The site on this tautomerase posed a mixed chemical problem. An exposed strand offered backbone groups in need of hydrogen-bond partners, while the helices and loops around it presented nonpolar side chains interspersed with charges. A binder had to accommodate both kinds of surface. All structures and binding outcomes described here came from computational prediction, not from measurement.

Target sequence: MPLVQVKVIEGVFTEAQKQEMIRKLTDAMVSIEGENMRAVTSVIVEEVKSGSWGIGGKALTTADVREIAAGKAPSGPGS

Starting minibinder, 89 residues: DDDTRRAEVTREVNGKEVTVIVEVDDDGNVRIEIRIGDKRLVVDFDRNGNPIARFTIRLPDDDITITITILIIRIGDNPMFFVSVRFHD

Modelled complex:
């Protein structure tokens, strides 16, 4: 069964945006698998709770993610 | 002048050349392209400002699983783009 699993931090995407991901990822998979495989192609968008995705031992929150997206990533302790 | 961030990784898997290309522009739009022999998968979508995402893509006809992790973080004043691509046979 063709499968795409997507993990993103909670609170960043709207429902409409997640549905668009599902549509676009399904279409992309079918483009190489064939249209007959559409009915058995799965796309799962999973939201990881704020603080549950660690990078380098630091837990990323939705607030941290939004600051990075706005181009203002945390600069760390007192520069 | 091009502010688009791009990563490209190529590896031979099951006798086929597999190339993964990930591009992220300044507006946060993401383009993922996977080439397997003569096949080409392309998807693009608005990242909606999400700096971290993980895609696990299973292609059973080619017996390939690809995990793409995209991370955009700021180090000092510069945004940095990290892409991890892992191939599973």
């Amino acid at each position: 069964m063709p499968l795409v699993q997507v993990k993103v931090i909670e609170g960043v995407f709207t429902e409409a945006q997640k549905q668009e991901m599902i549509r676009k990822l399904t279409d992309a998979m079918v483009s190489i698998e064939g249209e007959n495989m559409r009915a058995v192609t799965s796309v799962i968008v999973e939201e990881v709770k704020s603080g549950s995705w660690g990078i380098g031992g630091k837990a990323l929150t939705t607030a941290d993610v939004r600051e990075i997206a706005a181009g203002k990533a945390p600069s760390g302790p007192g520069s | 002048d091009d502010d688009t961030r791009r990563a490209e990784v190529t590896r031979e898997v099951n006798g086929k050349e597999v190339t993964v290309i990930v591009e992220v522009d300044d507006d946060g739009n993401v383009r993922i392209e996977i080439r397997i022999g003569d096949k080409r998968l392309v998807v693009d979508f608005d990242r909606n400002g999400n700096p971290i995402a993980r895609f696990t893509i299973r292609l059973p006809d080619d017996d390939i699983t690809i995990t793409i992790t995209i991370l955009i973080i700021r180090i000092g004043d510069n945004p940095m783009f990290f892409v991890s691509v892992r191939f599973h046979d």

The starting design paired its fifth strand with target Leu3, Gln5 and Lys7, and laid its fourth strand against the helix running through target Met21 to Ile32. Each variant was built on the running best and compared with it. Mutations always refer to the binder.

## Variant 1

Lys39Trp/Asp44Phe/Ile57Val changed two strands. Lys39 had touched target Ile32, Asp44 had formed a salt bridge and a backbone hydrogen bond with target Lys24, and Ile57 had rested on target Val4 and Met29. The variant was far inferior by the score. No reliable binding geometry emerged, so the contacts could not identify a cause.

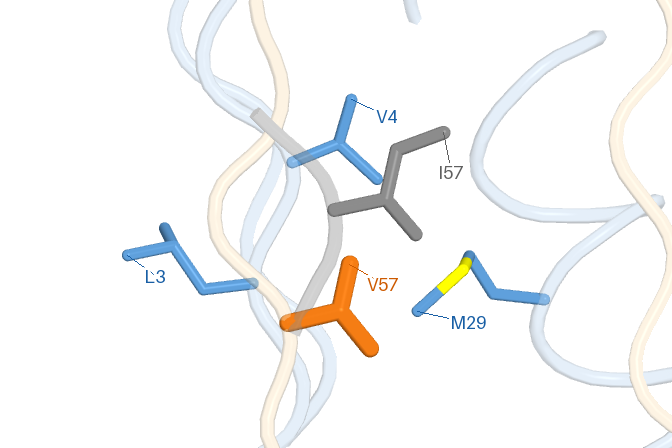
Ile57Val, overlaid on the earlier pose near target Leu3, Val4 and Met29, with the old side chain gray, the new one orange and target residues blue. Each close-up shows one of several predicted models, with close polar atoms joined by dashes; the text follows the consensus of the predictions, so the two can differ.

## Variant 2

In Arg47Ala/Ala53Trp/Arg54Leu, loop residue Arg47 had lacked a steady contact. On the fifth strand, Ala53 had grazed target Lys7, Val8 and Trp53, while Arg54 had paired with the backbone of target Lys7 and touched target Trp53.

This variant was superior by the score and became the running best. The binder's new Trp53 packed against target Val6, Val8, Phe13 and Met21, probably filling nonpolar space that alanine had left empty. Leu54 kept its predecessor's contacts and added packing on target Lys7, while Ala47 only brushed the target. Individual contributions could not be separated.

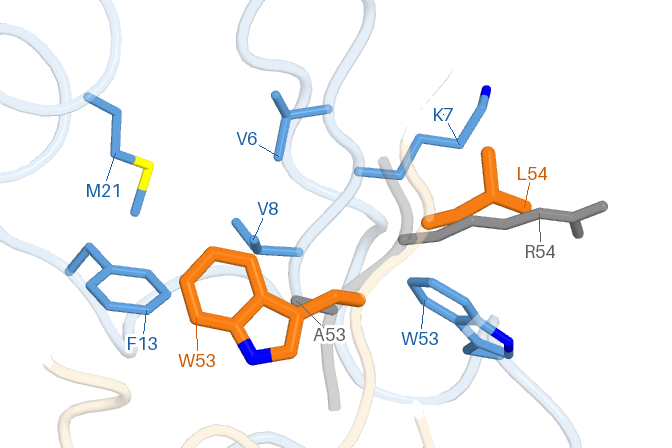
Ala53Trp/Arg54Leu with target Val6, Lys7, Val8, Phe13, Met21 and Trp53.

## Variant 3

Arg58Leu/Ile73Gln/Arg74Tyr replaced Arg58, backbone-paired with target Leu3, and two sixth-strand residues without steady contacts. By the score, it was level with the running best and was not retained. Leu58 preserved the pairing and added packing on target Leu3, while Gln73 and Tyr74 made only glancing contacts. The backbone at 58 may have mattered more than its side chain.

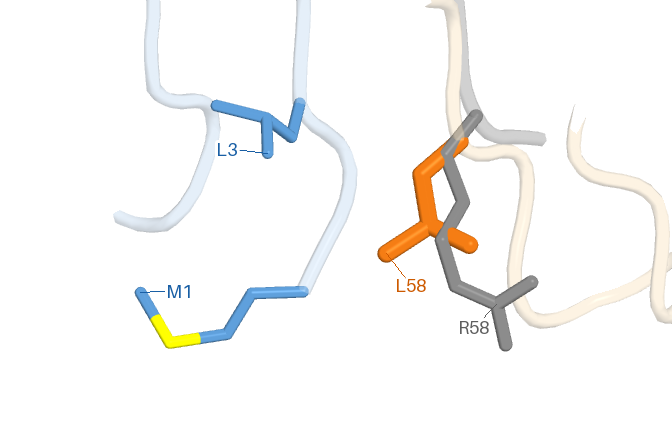
Arg58Leu beside target Met1 and Leu3.

## Variant 4

Leu41Ile/Asn50Leu/Leu54Ala altered Leu41, which lay on target Ala28, Met29 and Ile32; loop residue Asn50, on target Phe13; and Leu54, on target Lys7 and Trp53. The result was inferior by the score. Leu50 gained target Val12, but Ile41 lost target Met29, and Ala54 no longer packed on target Lys7. The salt bridge to target Lys24 also disappeared. Reduced nonpolar coverage along the strands may have outweighed the loop's gain.

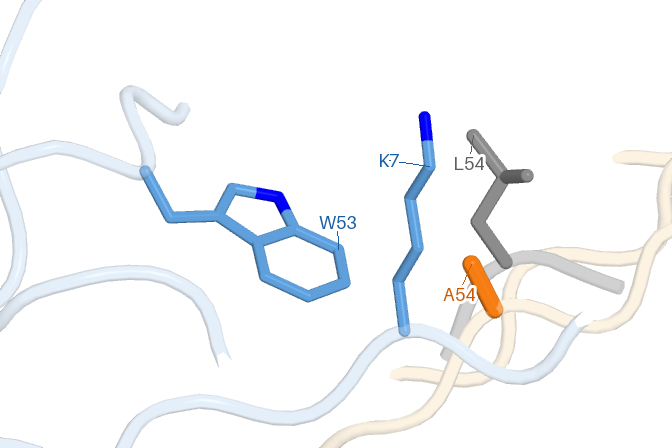
Leu54Ala beside target Lys7 and Trp53.

## Variant 5

Asp44Phe/Trp53Ile/Ile66Val removed the salt-bridging partner of target Lys24 and the indole lying among target Val6, Val8, Phe13 and Met21; Ile66 had no steady contact. The score placed this variant plainly below the running best. Phe44 kept only the backbone hydrogen bond, Val66 remained uninvolved, and Ile53 retained only target Val8. Isoleucine was probably too small to span that pocket.

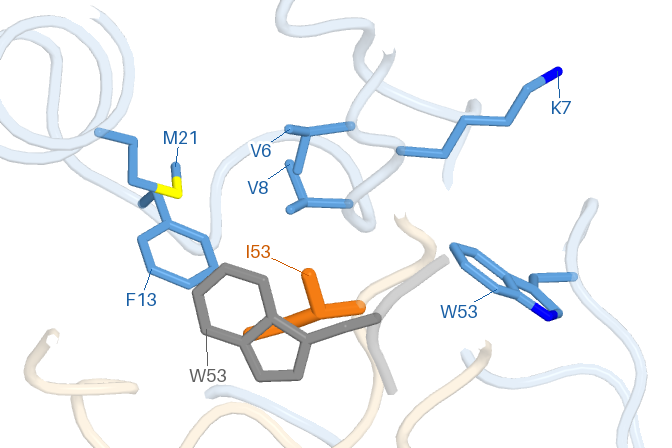
Trp53Ile with target Val6, Val8, Phe13 and Met21.

## Variant 6

Asn48Ser/Phe55Tyr/Asn78Gln changed two loops and the fifth strand. Asn48 had hydrogen-bonded to target Gln17 and the backbone of target Val12, also touching target Phe13. Phe55 had packed on target Val6, and Asn78 had no steady partner.

The combination proved inferior by the score. Ser48 lost all steady contact, perhaps for lack of reach, and Gln78 gained none. Tyr55 still touched target Val6 but brought a hydroxyl into nonpolar surroundings, and binder Trp53 lost its own contact there.

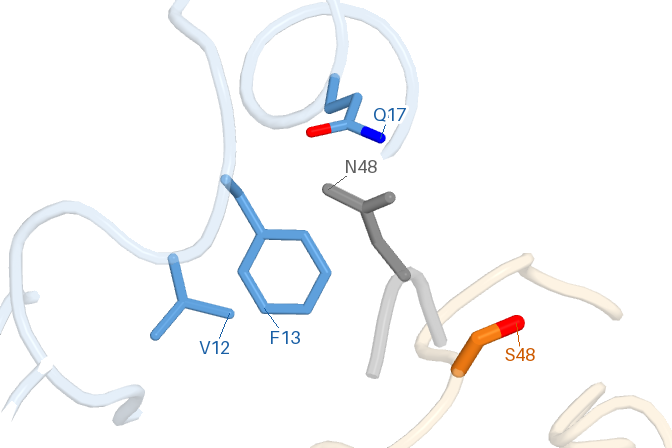
Asn48Ser near target Val12, Phe13 and Gln17.

## Variant 7

Before Phe45Val/Phe55Met/Arg74Lys, Phe45 had covered target Met21, Lys24 and Leu25, Phe55 had met target Val6, and Arg74 had made no lasting contact. This variant, too, was inferior by the score. Met55 extended to target Val4 and Leu25, and Lys74 skimmed the surface, but Val45 held only target Met21. Lost coverage of the helix, along with the lost salt bridge to target Lys24, was a plausible cost.

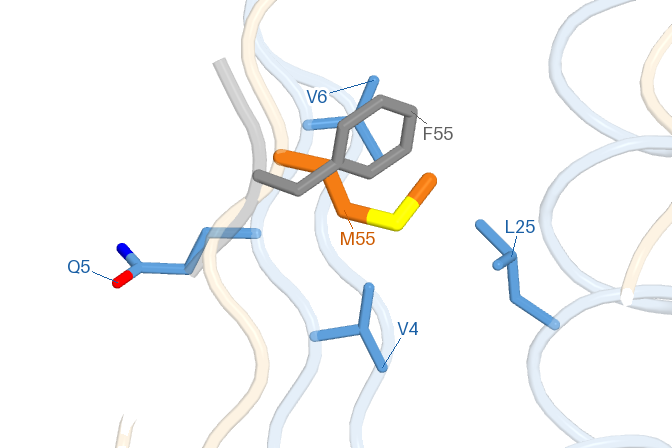
Phe55Met among target Val4, Gln5, Val6 and Leu25.

## Variant 8

Leu41Ser/Phe45Ala/Leu59Asn replaced residues lying along the target helix: Leu41 on Ala28, Met29 and Ile32, Phe45 on Met21, Lys24 and Leu25, and Leu59 on Met29, Ile32 and Glu33. By the score it was far inferior, and the complex could not be modelled with confidence. Small or polar replacements probably stripped away too much hydrophobic surface at once.

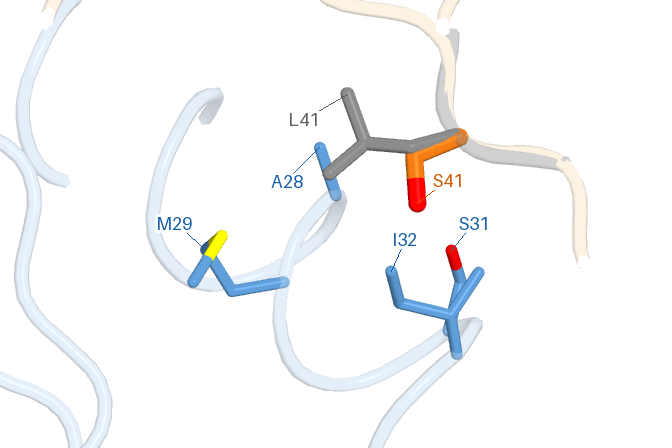
Leu41Ser, overlaid on the earlier pose near target Ala28, Met29, Ser31 and Ile32.

## Variant 9

Phe45Met/Asn50Val/Ile57Met revisited the ring against target Met21, Lys24 and Leu25, the loop contact with target Phe13, and the packing of Ile57 on target Val4 and Met29. The score was essentially unchanged, and the running best stayed. Met45 held only target Leu25 and Met57 only target Val4, while Val50 added target Val12. Substantial nonpolar replacements seemed tolerable together, although the thinner contacts did not explain the tie.

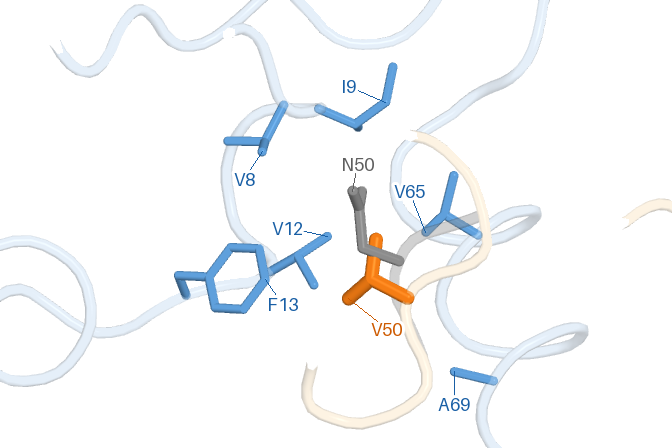
Asn50Val near target Val8, Ile9, Val12 and Phe13.

## Variant 10

Asp44Glu/Phe45His/Arg58Gln exchanged the acid paired with target Lys24, the neighbouring ring on the target helix, and the arginine backbone-paired with target Leu3. The variant ranked as inferior by the score. Gln58 kept the pairing and added packing, but Glu44 formed no salt bridge despite its charge, and His45 lost target Leu25. A polar imidazole may have suited this greasy patch poorly.

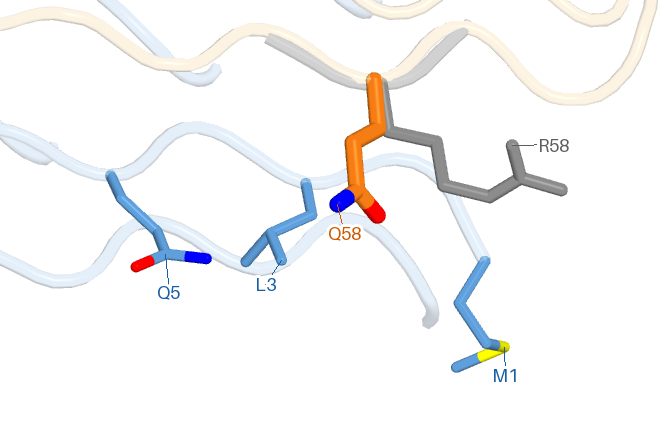
Arg58Gln beside target Met1, Leu3 and Gln5.

## Variant 11

Leu41Met/Leu59Phe/Asp61His clustered around the end of the target helix. Leu41 had touched target Ala28, Met29 and Ile32, Leu59 had touched target Met29, Ile32 and Glu33, and Asp61 had sat near the like-charged target Glu33.

Superior by the score, this variant became the running best. His61 hydrogen-bonded to target Glu33 and packed on it and target Met37, plausibly relieving a repulsion. Phe59 offered a larger surface to the same partners, while Met41 kept target Ala28 and Ile32. The gain came despite loss of the salt bridge to target Lys24.

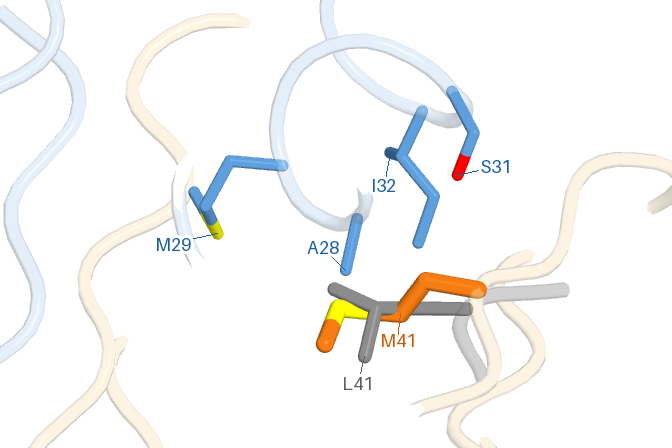
Leu41Met against target Ala28, Met29, Ser31 and Ile32.

## Variant 12

Ile34Val/Ile52Leu/Phe55Ile kept all three positions nonpolar. Ile34 had grazed target Ile32, Ile52 had packed on target Ile9, Trp53 and Ile55, and Phe55 had packed on target Val6.

The variant was superior by the score, and its mutations were carried forward. Val34 had no steady contact, while binder Leu52 and Ile55 kept their predecessors' partners. Elsewhere, binder Lys39 gained a hydrogen bond to the backbone of target Ile32, and binder Ile73 reached target Ile55. Better shape matching was a possible explanation, though the contacts did not establish it.

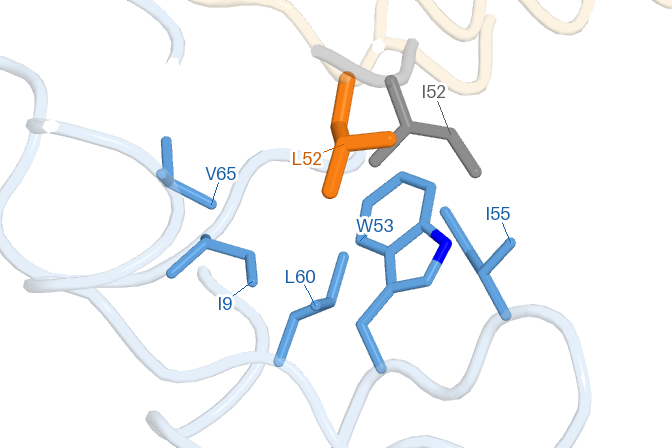
Ile52Leu among target Ile9, Trp53, Ile55, Leu60 and Val65.

## Variant 13

Leu52Ile/Trp53Ile/Leu54Arg altered consecutive fifth-strand residues. Leu52 had met target Ile9, Trp53 and Ile55; binder Trp53 had occupied the pocket by target Phe13; and Leu54 had covered target Lys7 and Trp53. The outcome was far inferior by the score. Ile52 kept its partners, but Ile53 again held only target Val8. Arg54 lost packing on target Lys7 and brought a like charge near it. The underfilled pocket probably contributed.

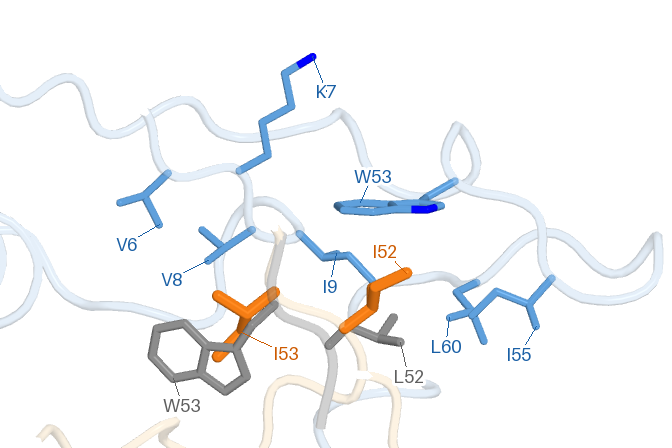
Leu52Ile/Trp53Ile with target Val6, Val8, Ile9, Trp53 and Ile55.

## Variant 14

In Asn48Gln/Leu52Arg/Phe59Leu, Asn48 had hydrogen-bonded to the backbone of target Val12, Leu52 had occupied the patch around target Ile9, and Phe59 had met target Met29, Ile32 and Glu33. The score marked the variant as far inferior. Leu59 kept the same partners, but Gln48 lost the hydrogen bond, and Arg52 gave up target Ile9 and Ile55 while touching target Trp53 and Leu60. A charge was likely costly among these nonpolar groups.

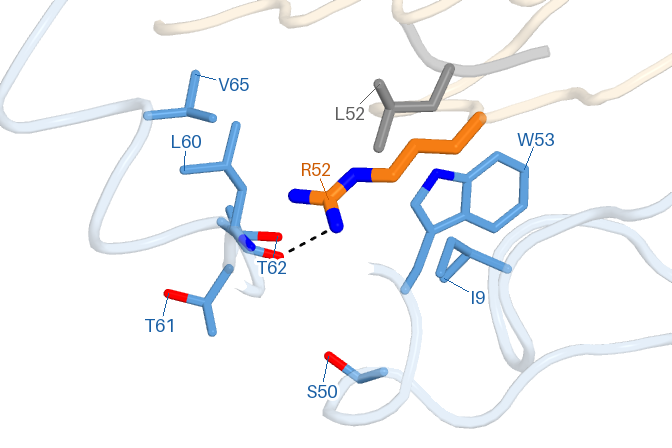
Leu52Arg near target Ile9, Trp53, Leu60 and Val65.

## Variant 15

Asp46Leu/Arg58Lys/Ile73Val changed a loop residue that brushed target Phe13 and Lys24, the backbone partner of target Leu3, and a contact with target Ile55. The score did not separate it from the running best, which was kept. Leu46 remained peripheral, Lys58 preserved the pairing, and Val73 still packed on target Ile55, consistent with some latitude at these positions.

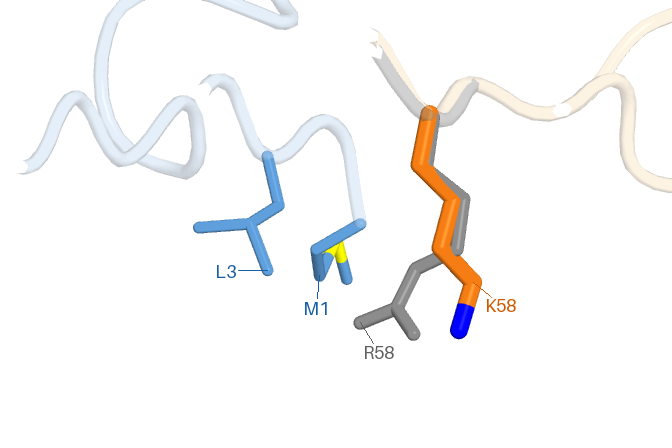
Arg58Lys beside target Met1 and Leu3.

## Variant 16

Met41Gln/Leu54Ser/Ile75Gln put polar groups where Met41 had touched target Ala28 and Ile32, Leu54 target Lys7 and Trp53, and loop residue Ile75 target Ile68. It was inferior by the score. Gln41 kept its partners, but Ser54 lost packing on target Lys7 and Gln75 left target Ile68. Hydrogen bonds to target Ser31 and Ile32 also vanished. Polar side chains probably covered these surfaces less favorably.

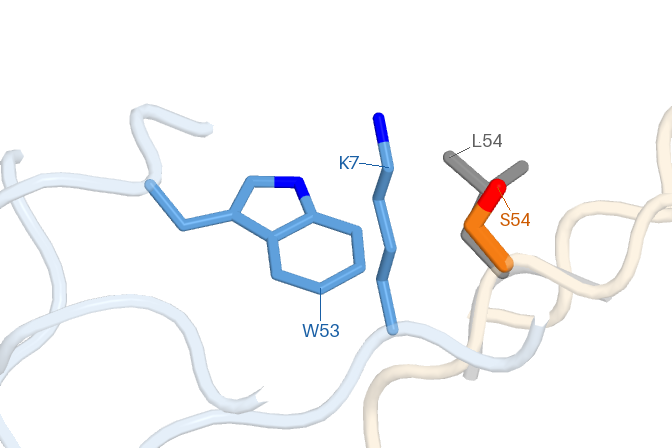
Leu54Ser beside target Lys7 and Trp53.

## Variant 17

Met41Leu/Ala47Met/Leu52Ile replaced Met41 on target Ala28 and Ile32, Ala47 at the fringe of target Phe13, and Leu52 on target Ile9, Trp53 and Ile55. By the score, the variant was far inferior. Leu41 regained target Met29 and Met47 stayed marginal, while Ile52 lost target Ile9. Hydrogen bonds to target Ser31 and Val12 disappeared as well. Altered branching may have shifted the fit, but these changes only partly explained so large a drop.

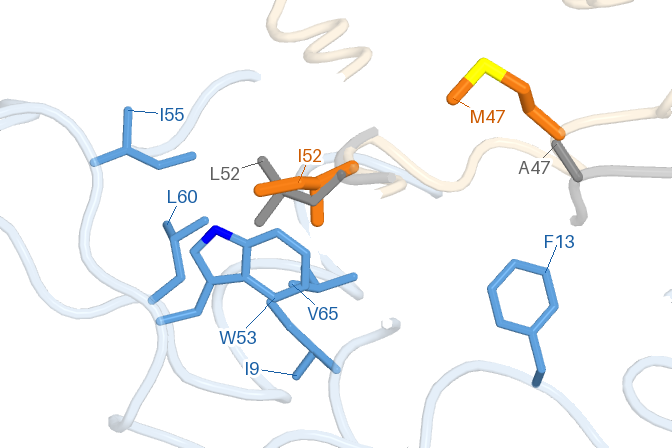
Leu52Ile/Ala47Met with target Ile9, Phe13, Trp53 and Ile55.

## What the target wants from a binder

The best design was variant 12, which also carried the mutations of variants 2 and 11. It was far superior to the start by the score, with a confidently predicted interface.

Final sequence: DDDTRRAEVTREVNGKEVTVIVEVDDDGNVRIEVRIGDKRMVVDFDANGNPLWLITIRFPHDDITITITILIIRIGDNPMFFVSVRFHD

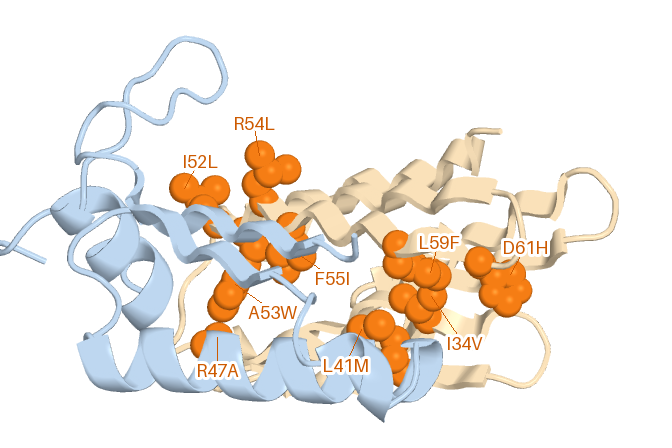
The final complex, with the target pale blue, the binder pale orange and side chains that differ from the start as orange spheres.

Because mutations came in groups, preferences at single positions remained inferences. The predictions favored a strand paired through binder positions 54, 56 and 58 with target Lys7, Gln5 and Leu3, and flanked by fitted nonpolar side chains. They favored tryptophan at 53 for the pocket of target Val6, Val8, Phe13 and Met21, leucine at 52 against target Ile9, Trp53 and Ile55, and leucine at 54 over target Lys7 and Trp53. Isoleucines at 55 and 57 covered target Val6 and Val4.

Along the target helix, the favored binder residues were Met41, Phe59 and a substantial nonpolar group such as phenylalanine at 45. Binder Asn48 supplied a hydrogen bond to the backbone of target Val12, and Ile75 covered target Ile68. Positions 58 and 73 allowed some variation, and the salt bridge to target Lys24 appeared dispensable.

The predictions argued against shrinking binder residue 45, 53 or 54, replacing Asn48, introducing charge at 52 or polarity at 41, 45 and 59, and placing an acid at 61 beside target Glu33. Even leucine and isoleucine could not be assumed interchangeable at 52.